# A nanobody against a Bifidobacterium cold shock protein

The target was a cold shock protein from Bifidobacterium, or possibly one domain of it. The nanobody's site was a mostly helical surface in its C-terminal half, where hydrophobic side chains lay among charged ones.

Target sequence: MPSGRIRWFDAKKGYGFIAGDDGKDVFLPQTALPQGVRNPRKGAKVEYSVIEGNRGQVAMGVTMVASAPSLVKATRPKPDDMAAIVEDLIKLLDSAGNGLRRHRYPSSADSRKLATLLRAVADDFDVQD

Starting nanobody: QVQLVESGGGLVRTGGSLRLSCAASGSTIKDSLVKWYRQAPGLQREWIATIFDEDFKNYASSVEGRFTGSRENEETVYLYLNNLEPEDTAVYYCEVDTSETGTSYWGQGTQVTVSS

This is the structural model for those sequences.
């Protein structure tokens, strides 16, 4: 009863790979996925059977296992909640812009805060459909 | 090495309160973004709060007004859960996202159970 985690899956190409708990990658064809699963998330825990193919092991009979939080940012805020976050970020950017017009960057602490928030918000927008 | 521990979960009655903590061990998280998530049985993980400092805090509409986050020191962020309802039953997780390259850390989660 091999188990592992989805390394990646490309729904357009119809295949991906499983990172086996034994350290070996296993080819994951779309036909091995459970009914109703089209695009399993990276990092999702799976159990599967293997068959030996010409290019190595191929997964069969994959079942999804309830798992710890995914590495994929599929849990981002809902649009209405994201709007509130964006509004607060705009306030911070406006304050920074006022300082820049007076020829001053934000303090080191405020700059780190802004950089951290910008990166986090960017990650929430740049989520694969 | 940074280790995160969520704690403060437990069993409470409807209308009760809990204080969850997200604590770093062996390092500071003062310049890091802390996000809270929860996952109820059979449901997807849900974002519920983003906390940087007293001037940047945001909550999911499902918990706004009842949950409050605060950074109490350089190693700990609290999430106060008030007026709890059975639908708040879930495992609660914190994620710490640093200012460098999007590196983040996750805790193991703390169970909150709200009985009617």
């Amino acid at each position: 009863m091999p188990s592992g985690r989805i390394r990646w899956f490309d729904a357009k190409k119809g295949y991906g790979f499983i990172a086996g708990d034994d350290g070996k990658d296993v080819f994951l064809p779309q036909t091995a996925l459970p009914q109703g699963v089209r695009n399993p998330r990276k990092g999702a825990k799976v159990e599967y059977s293997v068959i030996e193919g010409n290019r190595g092991q191929v997964a069969m009979g994959v079942t999804m296992v309830a798992s710890a939080p995914s590495l994929v940012k599929a849990t981002r805020p809902k649009p209405d909640d994201m709007a509130a976050i964006v509004e607060d970020l705009i306030k911070l950017l406006d304050s920074a812009g006022n300082g820049l017009r007076r020829h001053r960057y934000p303090s080191s602490a405020d700059s780190r805060k802004l950089a951290t928030l910008l990166r986090a918000v960017a990650d929430d927008f740049d989520v694969q459909d | 090495q940074v280790q995160l521990v969520e704690s403060g979960g437990g069993l409470v009655r409807t209308g009760g309160s809990l204080r969850l903590s997200c604590a770093a061990s062996g390092s500071t998280i003062k310049d890091s973004l802390v996000k809270w998530y929860r996952q109820a049985p059979g449901l997807q993980r849900e974002w519920i709060a983003t906390i940087f400092d007293e001037d940047f805090k945001n909550y999911a509409s499902s918990v706004e007004g009842r949950f409050t986050g605060s950074r109490e020191n350089e190693e700990t962020v609290y999430l106060y859960l008030n007026n709890l309802e059975p639908e708040d039953t879930a495992v609660y997780y914190c994620e710490v996202d640093t200012s460098e390259t999007g590196t983040s850390y996750w805790g193991q989660g703390t169970q909150v159970t709200v009985s009617s």

All structures and changes in binding came from computation, not experiment. Numbering is sequential along each chain rather than following an antibody scheme. Every edit was made in the nanobody, and each mutant was compared with the parent sequence, meaning the best design up to then.

## The rim of CDR1 and CDR2

Asp31Gln was predicted to be harmless but no help. In CDR1, Asp31 had only grazed the target's Arg112 and Thr116, and the neutral glutamine did likewise while brushing Ala109. The aspartate stayed.

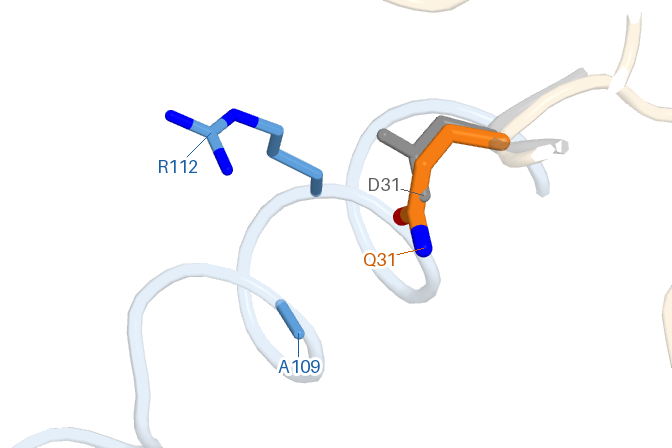
Asp31Gln near target Ala109 and Arg112, with the old side chain gray, the new one orange and target residues blue. Only one of the repeated predictions is pictured each time, with dashes for its possible hydrogen bonds; some don't hold up in repeat predictions, and the text doesn't count them.

Asp31Arg with Asp55Thr also left predicted binding about the same. Arg31 merely brushed target Ala109, while Thr55 in CDR2 turned a faint contact with target Lys113 into a hydrogen bond. Elsewhere, the binder's Ser99 lost a backbone hydrogen bond and its Trp106 lost packing, perhaps offsetting that gain. Neither edit was kept.

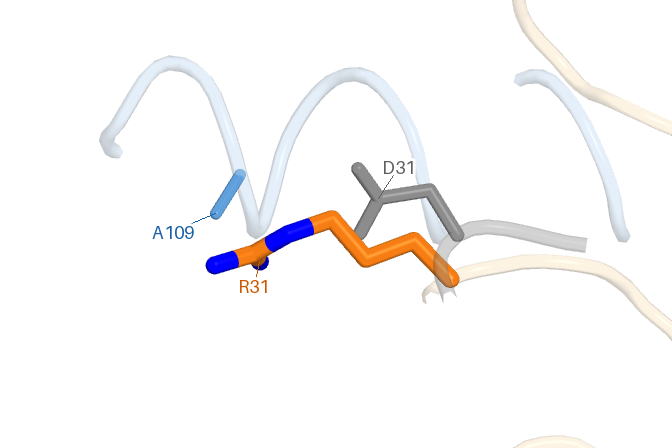
Asp31Arg beside target Ala109.

## The faces of the target helices

Lys35Ser with Phe52Gly was predicted to bind far worse. Lys35 in CDR1 had formed a salt bridge with target Asp124, and Phe52 in CDR2 had rested against Lys113, Thr116 and Leu117. The mutant could not be placed reliably, probably because it had shed a charge pair and an aromatic surface together, and it was dropped.

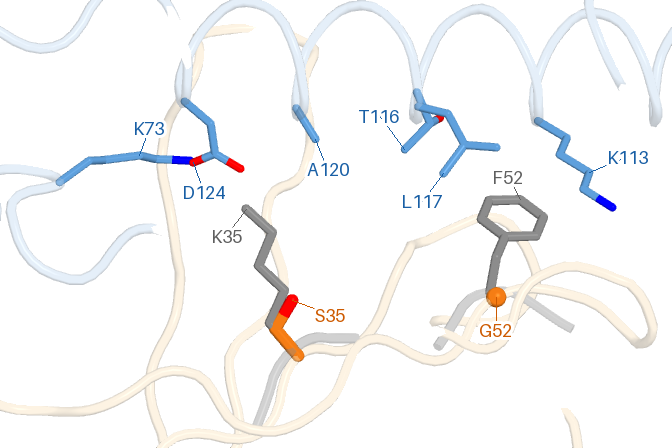
Phe52Gly and Lys35Ser laid onto the parent's pose, near target Lys113, Thr116, Leu117 and Asp124.

With Asn58His, the modelled interface improved. In CDR2, Asn58 had packed against target Ile85 and hydrogen-bonded to Asp88. Histidine did both and also lay against Ala84 and Asp88, suggesting that a compact ring with polar nitrogens suited this half-polar patch. The binder's Asp31 and Phe56 gained packing on Arg112 and Ile85, respectively. This became the parent sequence.

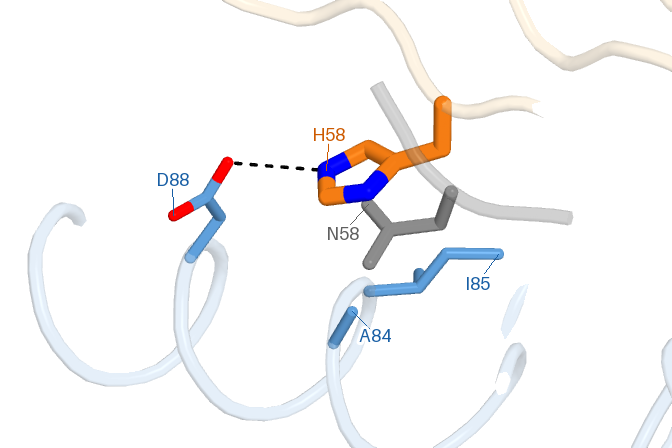
Asn58His against target Ala84, Ile85 and Asp88.

For Lys35Arg with Gly102Arg, the predicted effect was neutral. Arg35 preserved the salt bridge to target Asp124 and added a hydrogen bond to the backbone of Ala120. In CDR3, however, Arg102 put a positive charge near target Arg119, which glycine had only skimmed. The two effects may have cancelled, and the parent sequence was unchanged.

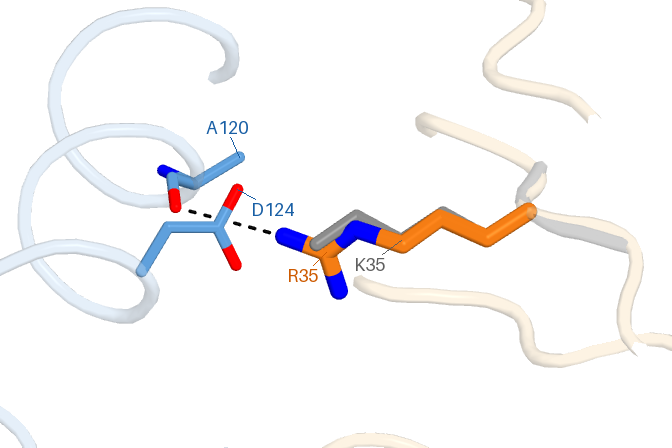
Lys35Arg with target Ala120 and Asp124.

His58Ala made the modelled interaction weaker. Alanine still touched target Ile85, but the Ala84 contact and the packing and hydrogen bond with Asp88 disappeared, and the nanobody shifted. A methyl group apparently offered too little here, so histidine remained.

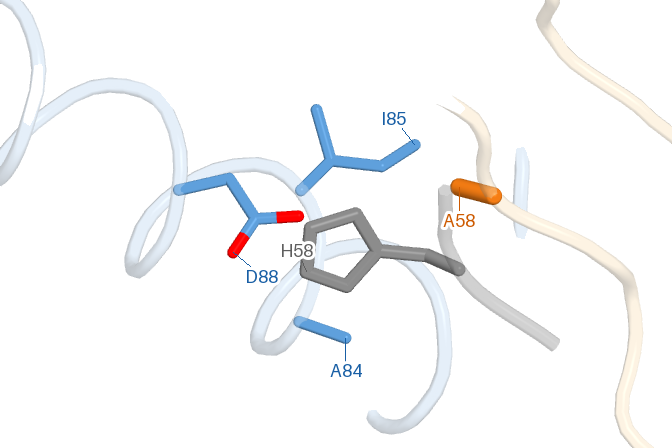
His58Ala facing target Ala84, Ile85 and Asp88.

Phe52Arg with Ser99Gly was predicted to be harmful and was not kept. Arg52 retained the ring's contact with target Lys113, a like charge, but lost Thr116. In CDR3, Gly99 gave up serine's packing on Thr116 and backbone hydrogen bond to Arg119. The pose moved, bringing the binder's Leu33 and Lys35 against Ala120 but breaking its Asp53 salt bridge to Lys113. Either edit could have been responsible.

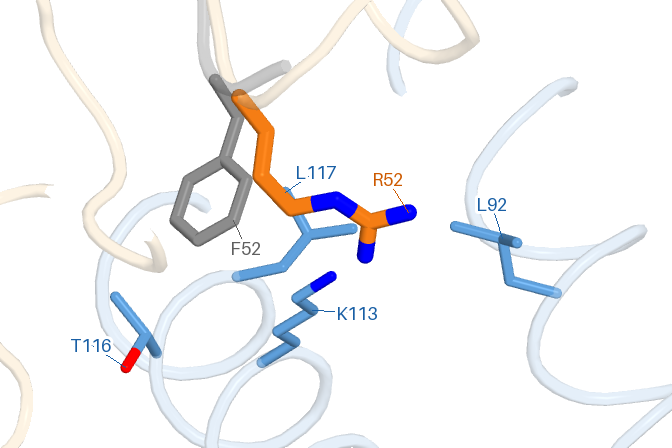
Phe52Arg near target Leu92, Lys113, Thr116 and Leu117.

The modelled interface deteriorated sharply with Phe56Asn and Asp97Glu, and both were discarded. Phe56 in CDR2 had covered target Ile85, Asp88, Leu92 and Leu117, a largely hydrophobic patch ill suited to a small amide. Asp97 in CDR3 had sat near the like-charged Asp123, and glutamate kept that charge. No dependable pose emerged; losing the ring seemed the likelier cause, though it was not tested alone.

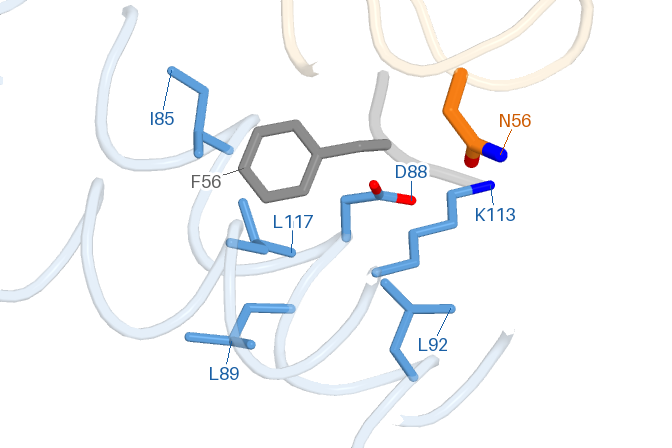
Phe56Asn among target Ile85, Asp88, Leu92 and Leu117.

His58Tyr with Glu95Leu was predicted to bind much worse, again without a trustworthy pose, and was set aside. Tyrosine may have been too long for histidine's place against target Ala84, Ile85 and Asp88. Glu95 in CDR3 had scarcely reached target Val72, but its replacement could also have mattered.

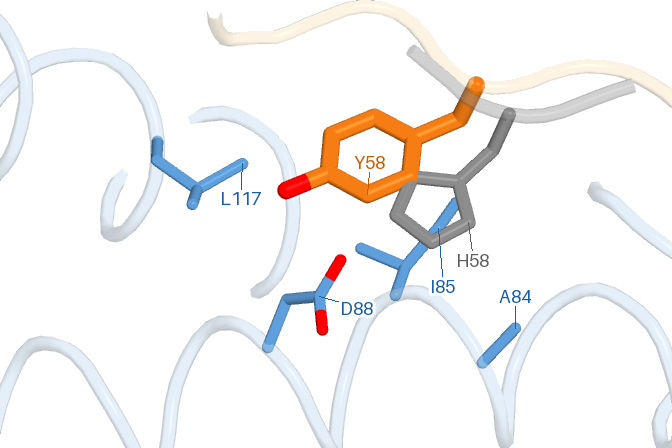
His58Tyr beside target Ala84, Ile85 and Asp88.

Leu33Phe had a strongly negative predicted effect. Leu33 in CDR1 had rested on target Leu117, and phenylalanine spread onto Lys113 and Thr116 as well. But the nanobody moved, its Lys35 lost the Asp124 salt bridge, and its Phe52 and Asp53 lost packing. The bulkier ring seemingly gained contacts at its neighbours' expense, so leucine stayed.

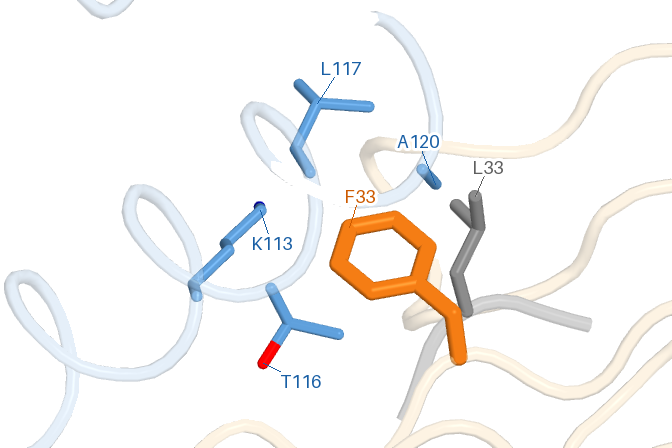
Leu33Phe against target Lys113, Thr116, Leu117 and Ala120.

## CDR3 and the neighbouring loops

Tyr59Trp with Ser99Asp made little predicted difference and was not adopted. Position 59 in CDR2 hardly touched target Asp81 with either ring. Asp99 lost serine's packing on Thr116 and hydrogen bond to Arg119, while a shift brought the framework's Tyr37 and Trp106 onto target Ala74. Serine's contacts thus looked dispensable.

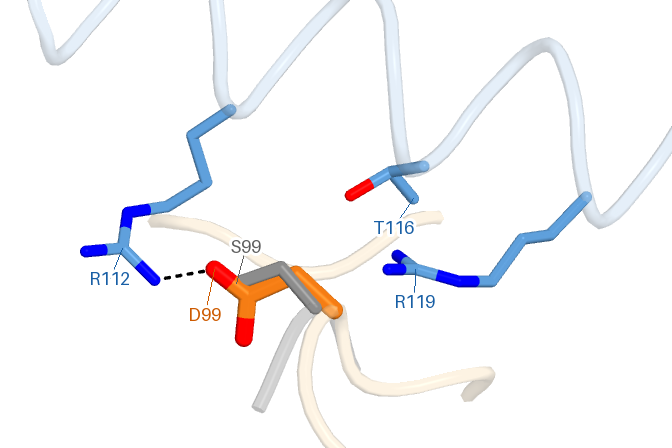
Ser99Asp near target Arg112, Thr116 and Arg119.

Ser99Thr with Gly102Ser left the modelled interaction about as strong as before. As the pose shifted, threonine kept the packing on target Thr116 and traded the Arg119 hydrogen bond for packing on Arg112. Ser102 lost glycine's faint touch on Arg119. The parent sequence was retained.

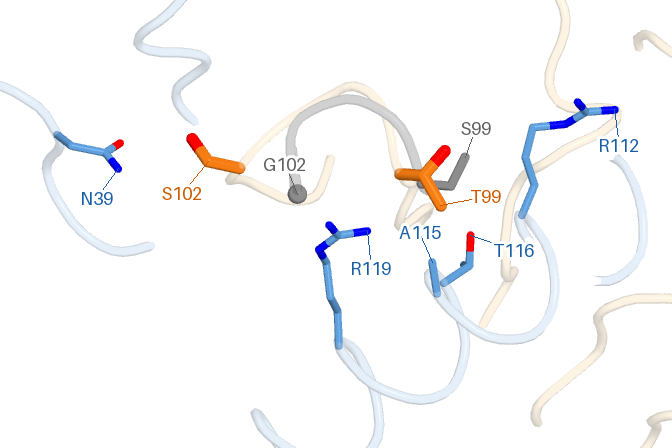
Ser99Thr and Gly102Ser near target Arg112, Thr116 and Arg119.

Phe52Tyr with Thr101Ala was predicted to be helpful, and both were carried forward. Tyrosine packed on target Lys113 and Thr116 just as phenylalanine had. In CDR3, Thr101 had made no stable contact, and alanine only brushed target Ala11. The pose shifted, and the binder's Trp106 reached Lys42 while its Asp53 lost packing on Lys113. These contacts did not clearly explain the gain.

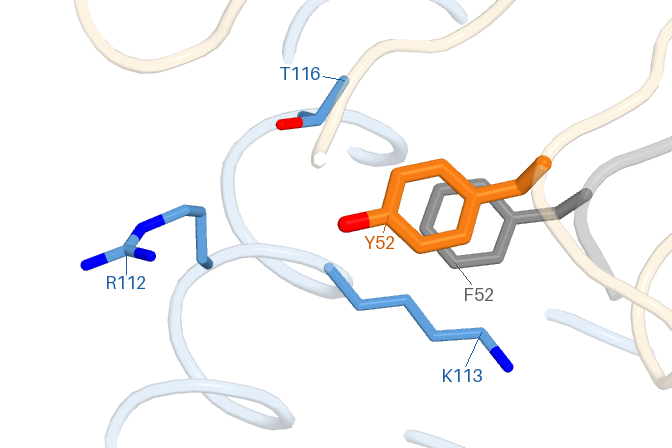
Phe52Tyr beside target Arg112, Lys113 and Thr116.

With Thr50Leu and Asp97Lys, the modelled interaction got stronger, giving a new parent sequence. Position 50 in CDR2 only grazed target Ile85 before and after. Asp97 had by then been skimming Thr116 and Ala120, whereas lysine packed on Ala120 and formed a salt bridge with Asp123. The pose adjusted, and the binder's Phe56 gained contact with Lys113 while Trp106 left Lys42. Charge reversal was a plausible explanation, although neither edit was tried separately.

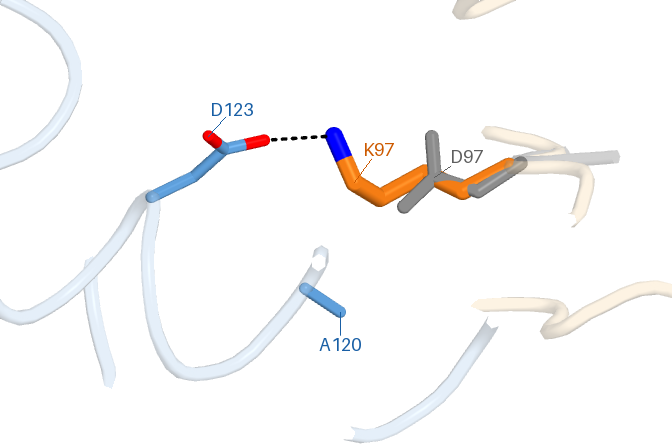
Asp97Lys with target Ala120 and Asp123.

Leu33Tyr with Asp53Ser was predicted to be very harmful and was rejected. Tyr33 left target Leu117 to pack on Thr116 and Ala120 and hydrogen-bond to Asp123. Ser53 in CDR2 lost aspartate's salt bridge to Lys113, and the pose shifted, taking the binder's Lys97 off Ala120. As with phenylalanine, a ring at 33 may have crowded the interface, though the lost charge pair could have contributed.

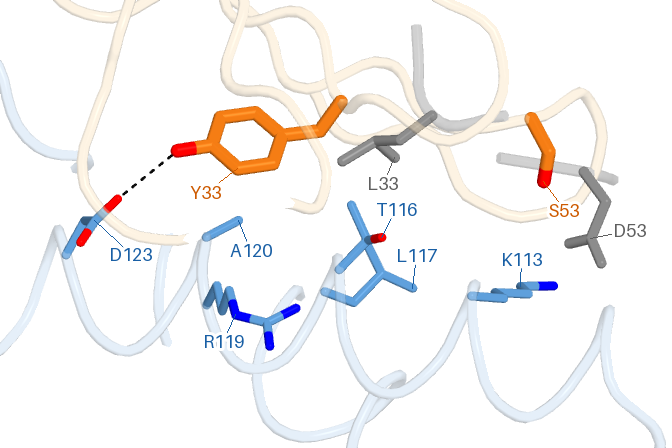
Leu33Tyr and Asp53Ser near target Lys113, Thr116, Leu117, Ala120 and Asp123.

## The whole interface

The best design carried Thr50Leu, Phe52Tyr, Asn58His, Asp97Lys and Thr101Ala. It was predicted to bind far better than the starting nanobody, with moderate confidence in the modelled interface.

Final nanobody: QVQLVESGGGLVRTGGSLRLSCAASGSTIKDSLVKWYRQAPGLQREWIALIYDEDFKHYASSVEGRFTGSRENEETVYLYLNNLEPEDTAVYYCEVKTSEAGTSYWGQGTQVTVSS

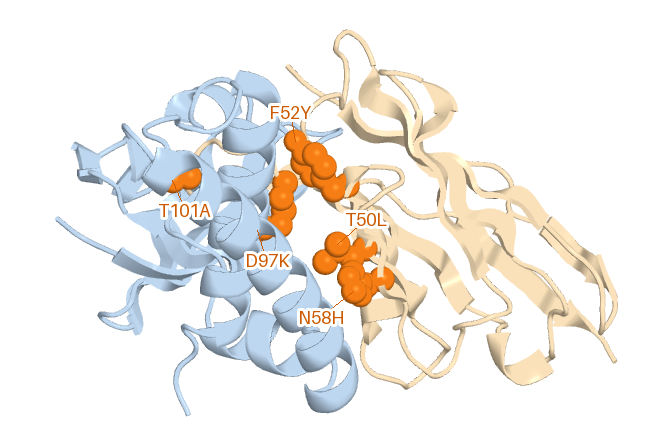
The final complex, with the target pale blue, the nanobody pale orange and changed side chains as orange spheres.

The predictions favored a hydrophobic centre: leucine at binder position 33 on target Leu117, an aromatic ring at 52 on Lys113 and Thr116, and phenylalanine at 56 over Ile85, Leu92 and Leu117. Position 58 did best with histidine, which both packed and hydrogen-bonded at Asp88. Framework Tyr37 and Trp47, never varied, covered target Thr75, Pro77, Asp81 and Ile85.

Around that centre, the models favored complementary charges, with basic side chains at binder positions 35 and 97 facing Asp124 and Asp123, and aspartate at 53 facing Lys113. Positions 31, 55, 59, 99 and 102 appeared more tolerant. The predictions argued against a ring at 33 and alanine at 58 and, less certainly because those edits came in pairs, against tyrosine at 58 or removing the rings at 52 and 56.